User: Which surface does the binder cover on this target, a bacterial holo-[acyl-carrier-protein] synthase?

Target: MIIGIGVDVCDISRWEAAVQRHPGMVRKMLTHTEAVMPARSQAARFAAKEALYKALGGGEGLSWQDCEVVTDGEAVRFELRGSLARRAEELGVRRVHLSLTHDAGVAVAMVVCEG

Starting minibinder: QDFVDEGLSEDMKSMIRMAMSHVRNPDDEEKINRIIREVADIYYDDEEEIEEAVEIIREYVRRWLASR

Co-folded model of the target and the binder:
């Protein structure tokens, strides 16, 4: 059963500009592993986390550090922890699907939460 | 303050609208205030700047909700 779906798009150049305007943003929204990646990969991770938030129905808070997009070979997936993992469990989510791409200066993420 | 109004970039407005899109009850002031504070905290580190941003974001949210 699909619990929720989320999609998000992040303009890579606008991501870079936002990071320059707000020096602490990367540290607050991305894990250390994600933060050291190239801008296009950072933008994709940002879009992925926004898509996840949407798919979970906008929980009580934005738990940016409670999720990480990890690479497993050629695939990506979420690792959820802390309050975000508990929120997902409360919603009956048993599996989170993630797909990322970037092309034409944008990053796109799609998330499906399956119960 | 008017000088802080220029601090609401299109990125911040987009973040606000995304976070607010999941508010099922627009009268849930406690949840809305929590979201506003969380958005401000993303973009600023200094508590004084965060508190100033909260007031500006709150006004933006109020206008956005009224326009829907």
């Amino acid at each position: 059963m699909i619990i929720g779906i989320g999609v998000d798009v992040c303009d890579i150049s606008r991501w870079e500009a936002a990071v320059q305007r707000h020096p602490g943003m990367v540290r607050k929204m991305l894990t250390h592993t994600e933060a050291v990646m190239p801008a296009r990969s950072q933008a994709a991770r940002f879009a992925a986390k926004e898509a996840l938030y949407k798919a979970l129905g906008g929980g009580e808070g934005l738990s940016w550090q409670d999720c990480e997009v990890v690479t497993d070979g050629e695939a990506v997936r979420f690792e959820l922890r802390g309050s975000l993992a508990r929120r997902a469990e409360e919603l009956g989510v048993r599996r989170v699907h993630l797909s990322l791409t970037h092309d034409a200066g944008v990053a796109v993420a799609m998330v499906v939460c399956e119960g | 303050q008017d000088f802080v109004d220029e601090g609401l970039s299109e990125d911040m407005k987009s973040m606000i609208r995304m976070a607010m899109s999941h508010v099922r009850n627009p009268d849930d002031e406690e949840k809305i205030n929590r979201i506003i504070r969380e958005v401000a905290d993303i973009y600023y580190d200094d508590e004084e700047e965060i508190e100033e941003a909260v007031e500006i974001i709150r006004e933006y949210v109020r206008r956005w909700l009224a326009s829907r």

Advisor: The site spans helices carrying target R14, R21, M25, K28, M29, F46, E50 and Y53, and loops carrying H22, G57 to E60, and W64. It mixes charged and hydrophobic side chains with a run of glycines. All structures and binding outcomes here are computed, and none is backed by experiment.

User: What does the first trial, D11F+K31R+R34E, do to the starting binder?

Advisor: Predicted affinity falls. Helix 1 trades an acid for an aromatic ring and helix 2 loses positive charge, but neither design docks reliably, so contacts cannot explain the drop. The start remains the current lead.

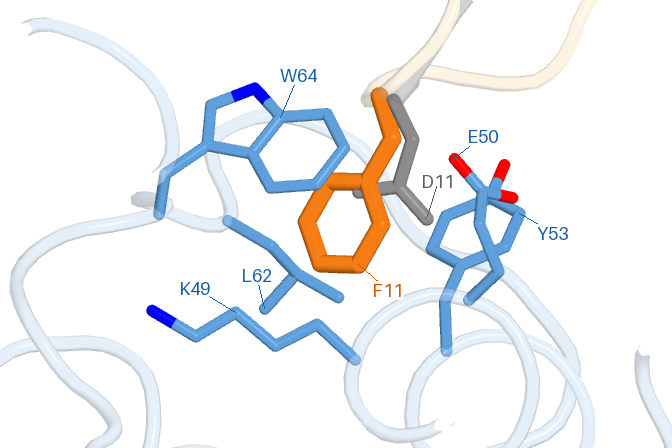
Binder D11F near target E50, Y53 and W64, with the old binder overlaid on the new pose, the old side chain gray, the new orange and target residues blue. Here and below, any dashes link polar atoms that lie close in one sampled model; the text follows the consensus of the predictions, so the two can differ.

User: And S9R+E10D+A19E?

Advisor: Predicted affinity is about unchanged. Adding charges in helix 1 and the preceding loop, and shortening an acid, leaves the placement uncertain. The start stays.

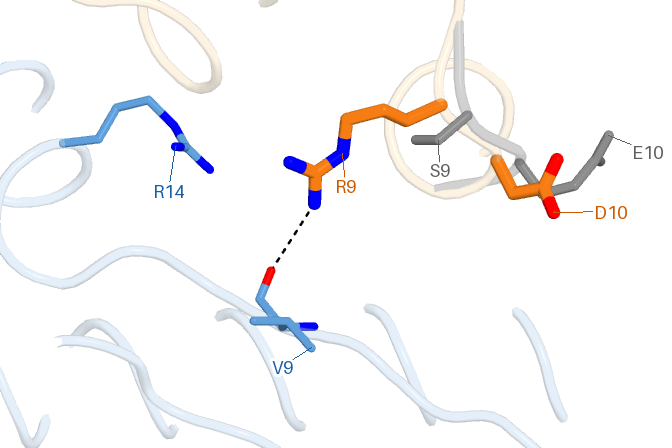
Binder S9R and E10D near target V9 and R14, with the old binder overlaid.

User: How about E10L+D11E+I42V?

Advisor: This too is level with the start in predicted binding, and is not kept. Helix 1 loses a charge and helix 2 a methylene group, with no dependable interface emerging.

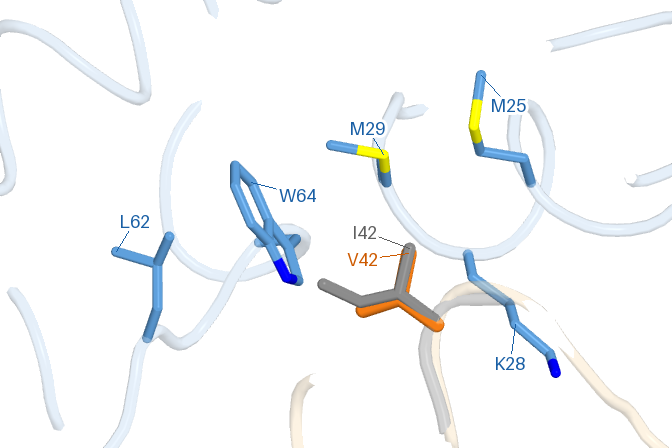
Binder I42V near target M25, M29 and W64.

User: What about E10D+M15L+A19L, all in helix 1?

Advisor: It is a poorer predicted binder and is dropped. Leucine generally suits helices, but without a trustworthy docking the cause is unclear.

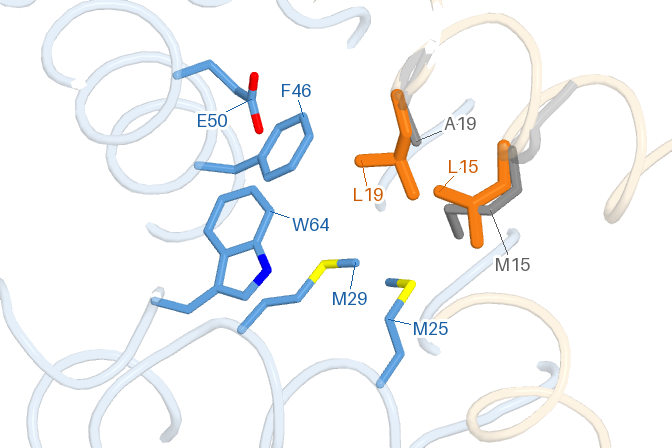
Binder M15L and A19L near target M25, F46 and W64, with the old binder overlaid.

User: And D11E+K31P+Y44E?

Advisor: Predicted affinity falls, so the start stays. Proline may disturb helix 2, and the following loop loses an aromatic ring, but there are no reliable contacts to check either idea against.

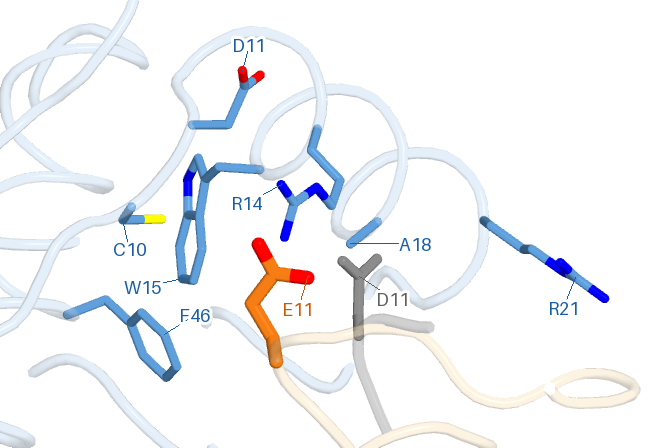
Binder D11E near target R14, W15 and R21.

User: What comes of D11R+M18K+Y43T?

Advisor: The result is a poorer predicted binder, also discarded. Helix 1 gains positive charge and helix 2 loses a ring, while the binder's placement stays unresolved.

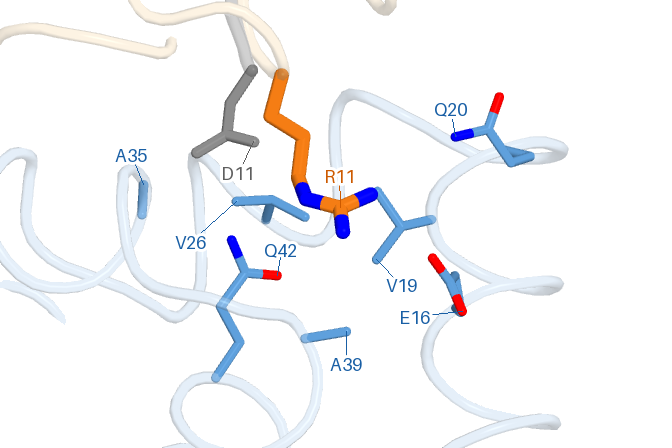
Binder D11R near target E16, V19 and Q20, with the old binder overlaid.

User: And M18Y+A19G+E38W?

Advisor: Predicted affinity holds roughly steady. New aromatics in helices 1 and 2, alongside a flexible glycine, yield no convincing docking, and the start remains.

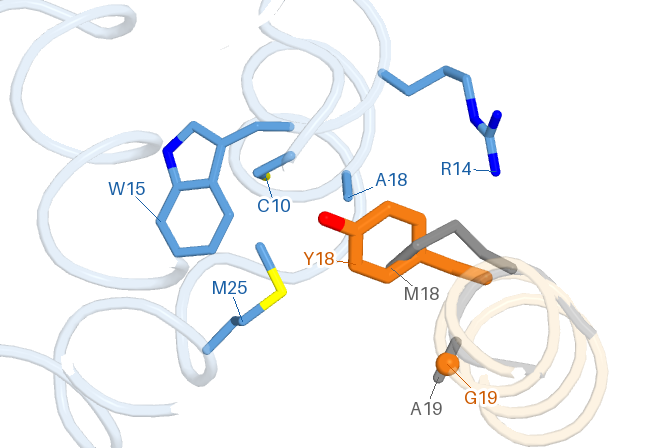
Binder M18Y and A19G near target R14, W15 and M25, with the old binder overlaid.

User: What about D2N+E55R?

Advisor: There is no real change in predicted affinity. Removing acids from the N-terminal loop and helix 3 does not settle the binder's position, and neither replacement is kept.

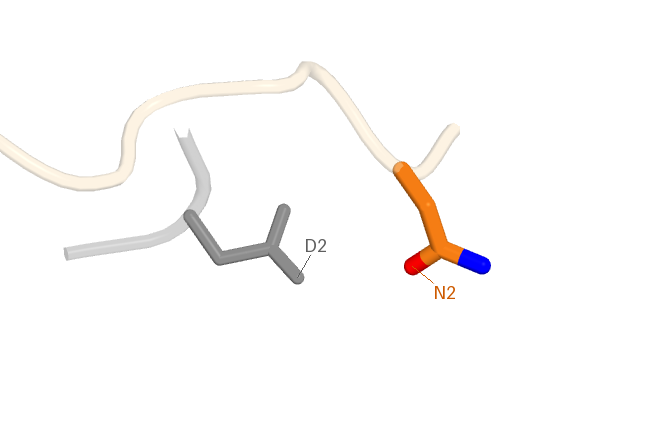
Binder D2N, with no target residue near enough to draw.

User: And M20R+V23A+E47P?

Advisor: Predicted affinity rises sharply, making this the current lead. The binder now docks convincingly, yet R20 and A23 in helix 1 and P47 in helix 3 make no consistent target contact. Their effect is presumably indirect, perhaps through the fold or by disfavoring competing placements, and none can be credited alone. Unchanged residues, including binder H22, I42 and Y44, form the interface.

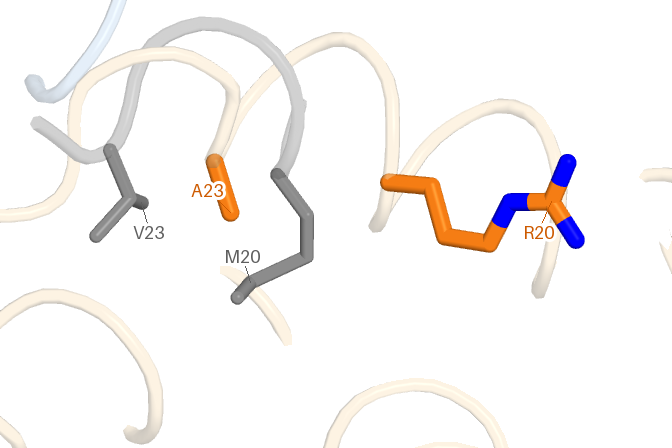
Binder M20R and V23A, with no target residue near enough to draw.

User: What does H22N+I42D+Y44D do to that design?

Advisor: It makes a far poorer predicted binder, which is rejected. In the current lead, binder H22 in helix 1 hydrogen-bonds to target E50, rests against Y53 and forms a backbone hydrogen bond with G59. Binder I42 in helix 2 nestles against target M25, M29 and W64. In the next loop, binder Y44 lies against target H22, and its backbone bonds to K28.

The variant no longer docks reliably. Aspartate in that hydrophobic patch is a plausible cause, since burying a charge is costly, but two rings disappear as well.

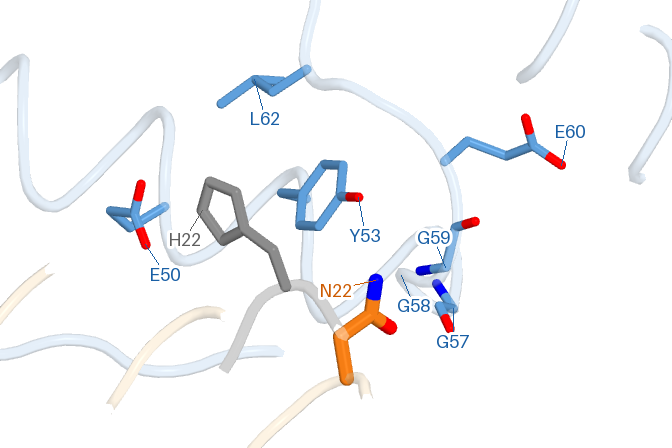
Binder H22N near target E50, Y53 and G59, with the variant overlaid on the earlier pose.

User: Next, M12I+P26V+E29P?

Advisor: Predicted affinity rises, and this becomes the current lead. Binder positions 12 in helix 1 and 29 in helix 2 make no lasting target contact before or after. In the loop between those helices, V26 grazes target G59, which the proline did not. Binder I35 gains contact with target E60, while binder K31 loses its salt bridge to it. The loop may seat differently, though the contacts do not clearly explain the gain.

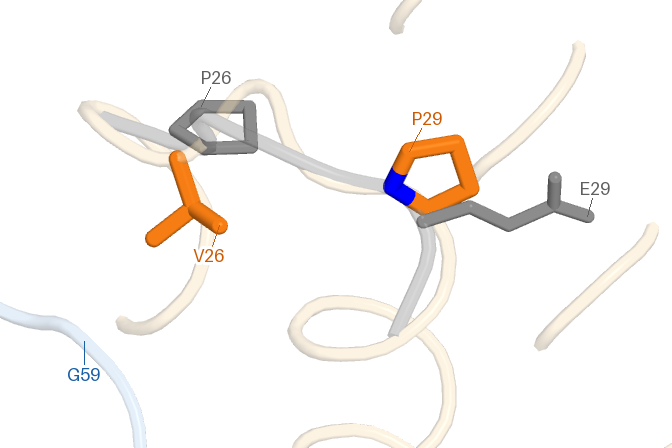
Binder P26V and E29P with target G59.

User: And D11E+R24F+I35M?

Advisor: Predicted affinity falls steeply, so the current lead stands. In helix 1, binder E11 keeps the aspartate's salt bridge to target R21 but loses its hydrogen bond to target H22, perhaps because it is too long. Binder F24 gives up the arginine's faint contact with target K54, while M35 touches target G59 and E60 as isoleucine did. Binder N25 also loses its hydrogen bond to the target G57 backbone. The lost bonds may matter, but no single replacement is isolated.

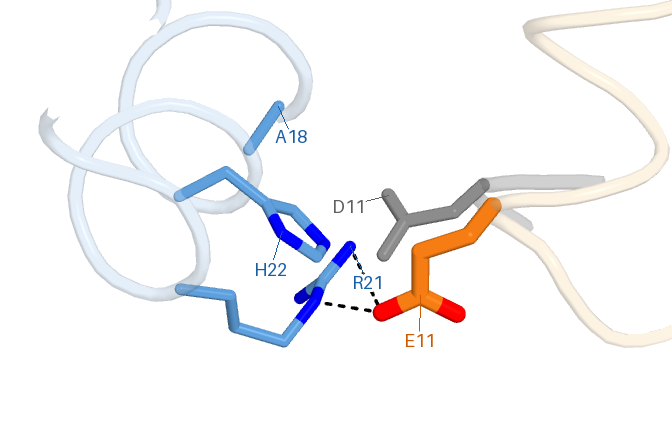
Binder D11E near target A18, R21 and H22.

User: What about S21W+I35Q+D45E?

Advisor: This is a much poorer predicted binder and is set aside, despite some added contacts. Binder W21 in helix 1 presses on target K54, which serine only brushed, and loop residue E45 pairs with target R27 as well as K28. However, binder Q35 only skims target G59 and E60, where isoleucine sat snugly. Binder H22 loses its backbone bond with target G59, and binder K31 leaves E60. Loosening along the glycine loop seems to outweigh the gains.

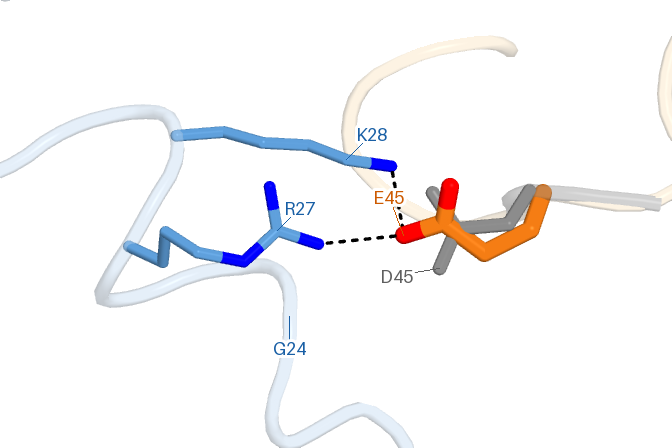
Binder D45E near target G24, R27 and K28.

User: And K31E+I42V+D45Y?

Advisor: Predicted affinity drops heavily, and the replacements are discarded. No reliable docking remains. Binder K31 lay against target E60, which a glutamate could repel. Valine offers less bulk than binder I42 to target M25, M29 and W64, and tyrosine cannot reproduce binder D45's salt bridge with target K28. Any of these could contribute.

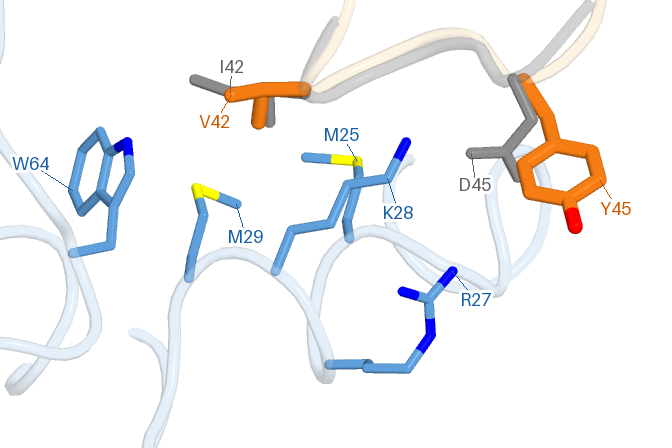
Binder I42V and D45Y near target M25, K28 and W64, with the variant overlaid on the earlier pose.

User: How does V26P+I35Q fare?

Advisor: It is a far poorer predicted binder, so the current lead is retained. The restored proline loses valine's light touch on target G59, and Q35 keeps target E60 but loses G59. Binder N25 again loses its bond to target G57. Binder R24 gains contact with G57, and binder K31 and D45 gain salt bridges to target E60 and R27, yet these do not compensate. Close fit to the glycine loop may count for more than exposed charge pairs.

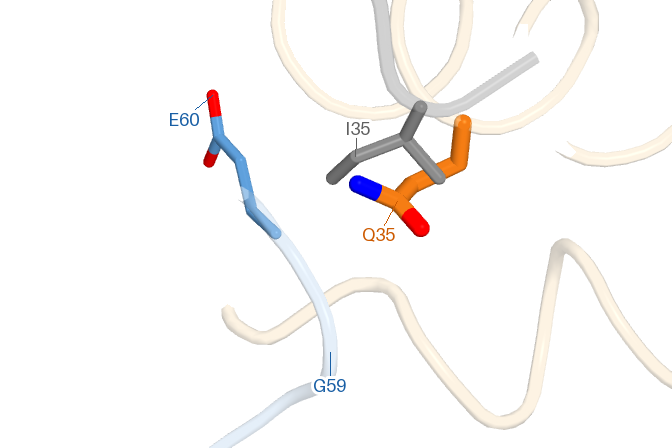
Binder I35Q near target G59 and E60.

User: And E10V+R24M, both in helix 1?

Advisor: Predicted affinity stays about level, and the pair is not adopted. Binder V10 rests against target R14 in place of glutamate's salt bridge, M24 loses the arginine's marginal contact with target K54, and binder R34 gains contact with target E60. Neither original contact appears essential.

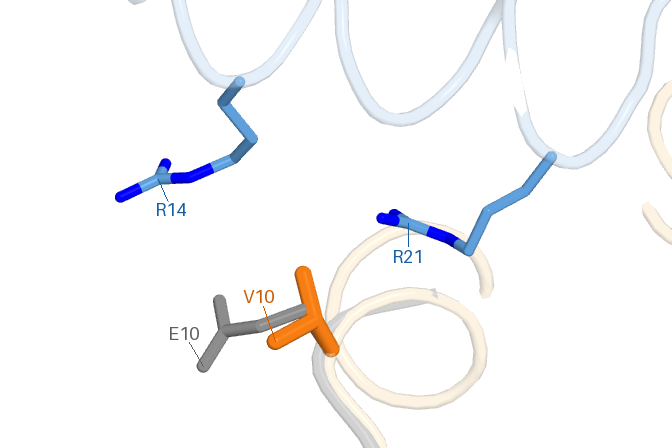
Binder E10V near target R14 and R21.

User: What about D41N+Y43W in helix 2?

Advisor: This is a better predicted binder and takes over as the current lead. Binder N41 keeps the backbone hydrogen bond to target K28. Binder W43, like tyrosine, lies against target H22 and M25 and bonds to that histidine through its backbone. Elsewhere, binder M18 gains contact with target E50, and binder R24 with G57 and G58. The larger ring may cover the patch better or shift the binder's seating, but its effect cannot be separated from removing the charge at 41.

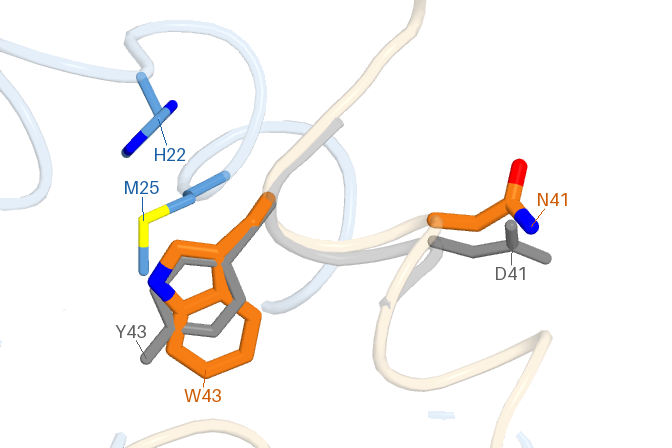
Binder Y43W and D41N with target H22 and M25.

User: And D11S+R24Q+K31E?

Advisor: Predicted affinity falls a long way, and the current lead is kept. The docking becomes unreliable. Serine cannot form binder D11's salt bridge to target R21, glutamine shortens the side chain that lay on target G57 and G58, and glutamate replaces the lysine beside target E60. Both variants containing K31E lose their docking, which fits charge repulsion, though each has other replacements.

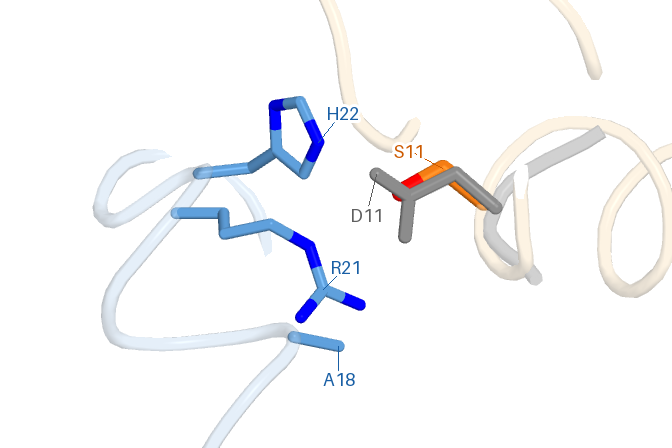
Binder D11S near target A18, R21 and H22, with the variant overlaid on the earlier pose.

User: Which design is best overall?

Advisor: It combines M20R+V23A+E47P, M12I+P26V+E29P and D41N+Y43W, and is a far better predicted binder than the start, with a confidently modelled interface.

Final sequence: QDFVDEGLSEDIKSMIRMARSHARNVDDPEKINRIIREVANIWYDDPEEIEEAVEIIREYVRRWLASR

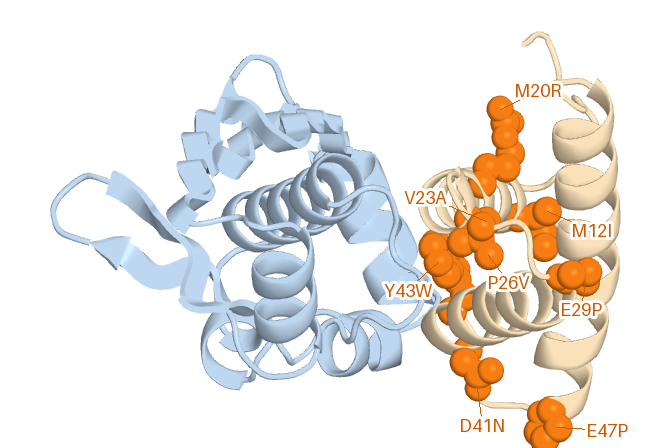
The final complex, with the target pale blue, the binder pale orange and side chains that differ from the start as orange spheres.

User: What does this target want from a binder?

Advisor: The predictions favor a hydrophobic center with polar anchors around it, although every trial combines replacements, so individual roles are inferred. At the center, binder I42 covers target M25, M29 and W64, and binder M18 meets target F46, E50 and W64. Aromatics at binder 43 and 44 lie against target H22, while backbone groups at 41, 43 and 44 bond to target K28 or H22.

Around this, the predictions favor short, acidic binder D11 for target R21 and H22, an acid at binder 45 for target K28, and binder H22 for target E50, Y53 and G59. Along the target's G57 to E60 loop, they favor binder N25 as a hydrogen-bond partner, hydrophobic V26 and I35, and lysine at 31. Binder R20, A23 and P47 are worth keeping as a set despite lacking direct contacts.

They disfavor combinations that put charge or a smaller side chain at binder 42, an acid at 31 or glutamine at 35, and those that gain salt bridges while giving up hydrogen bonds to the glycine loop.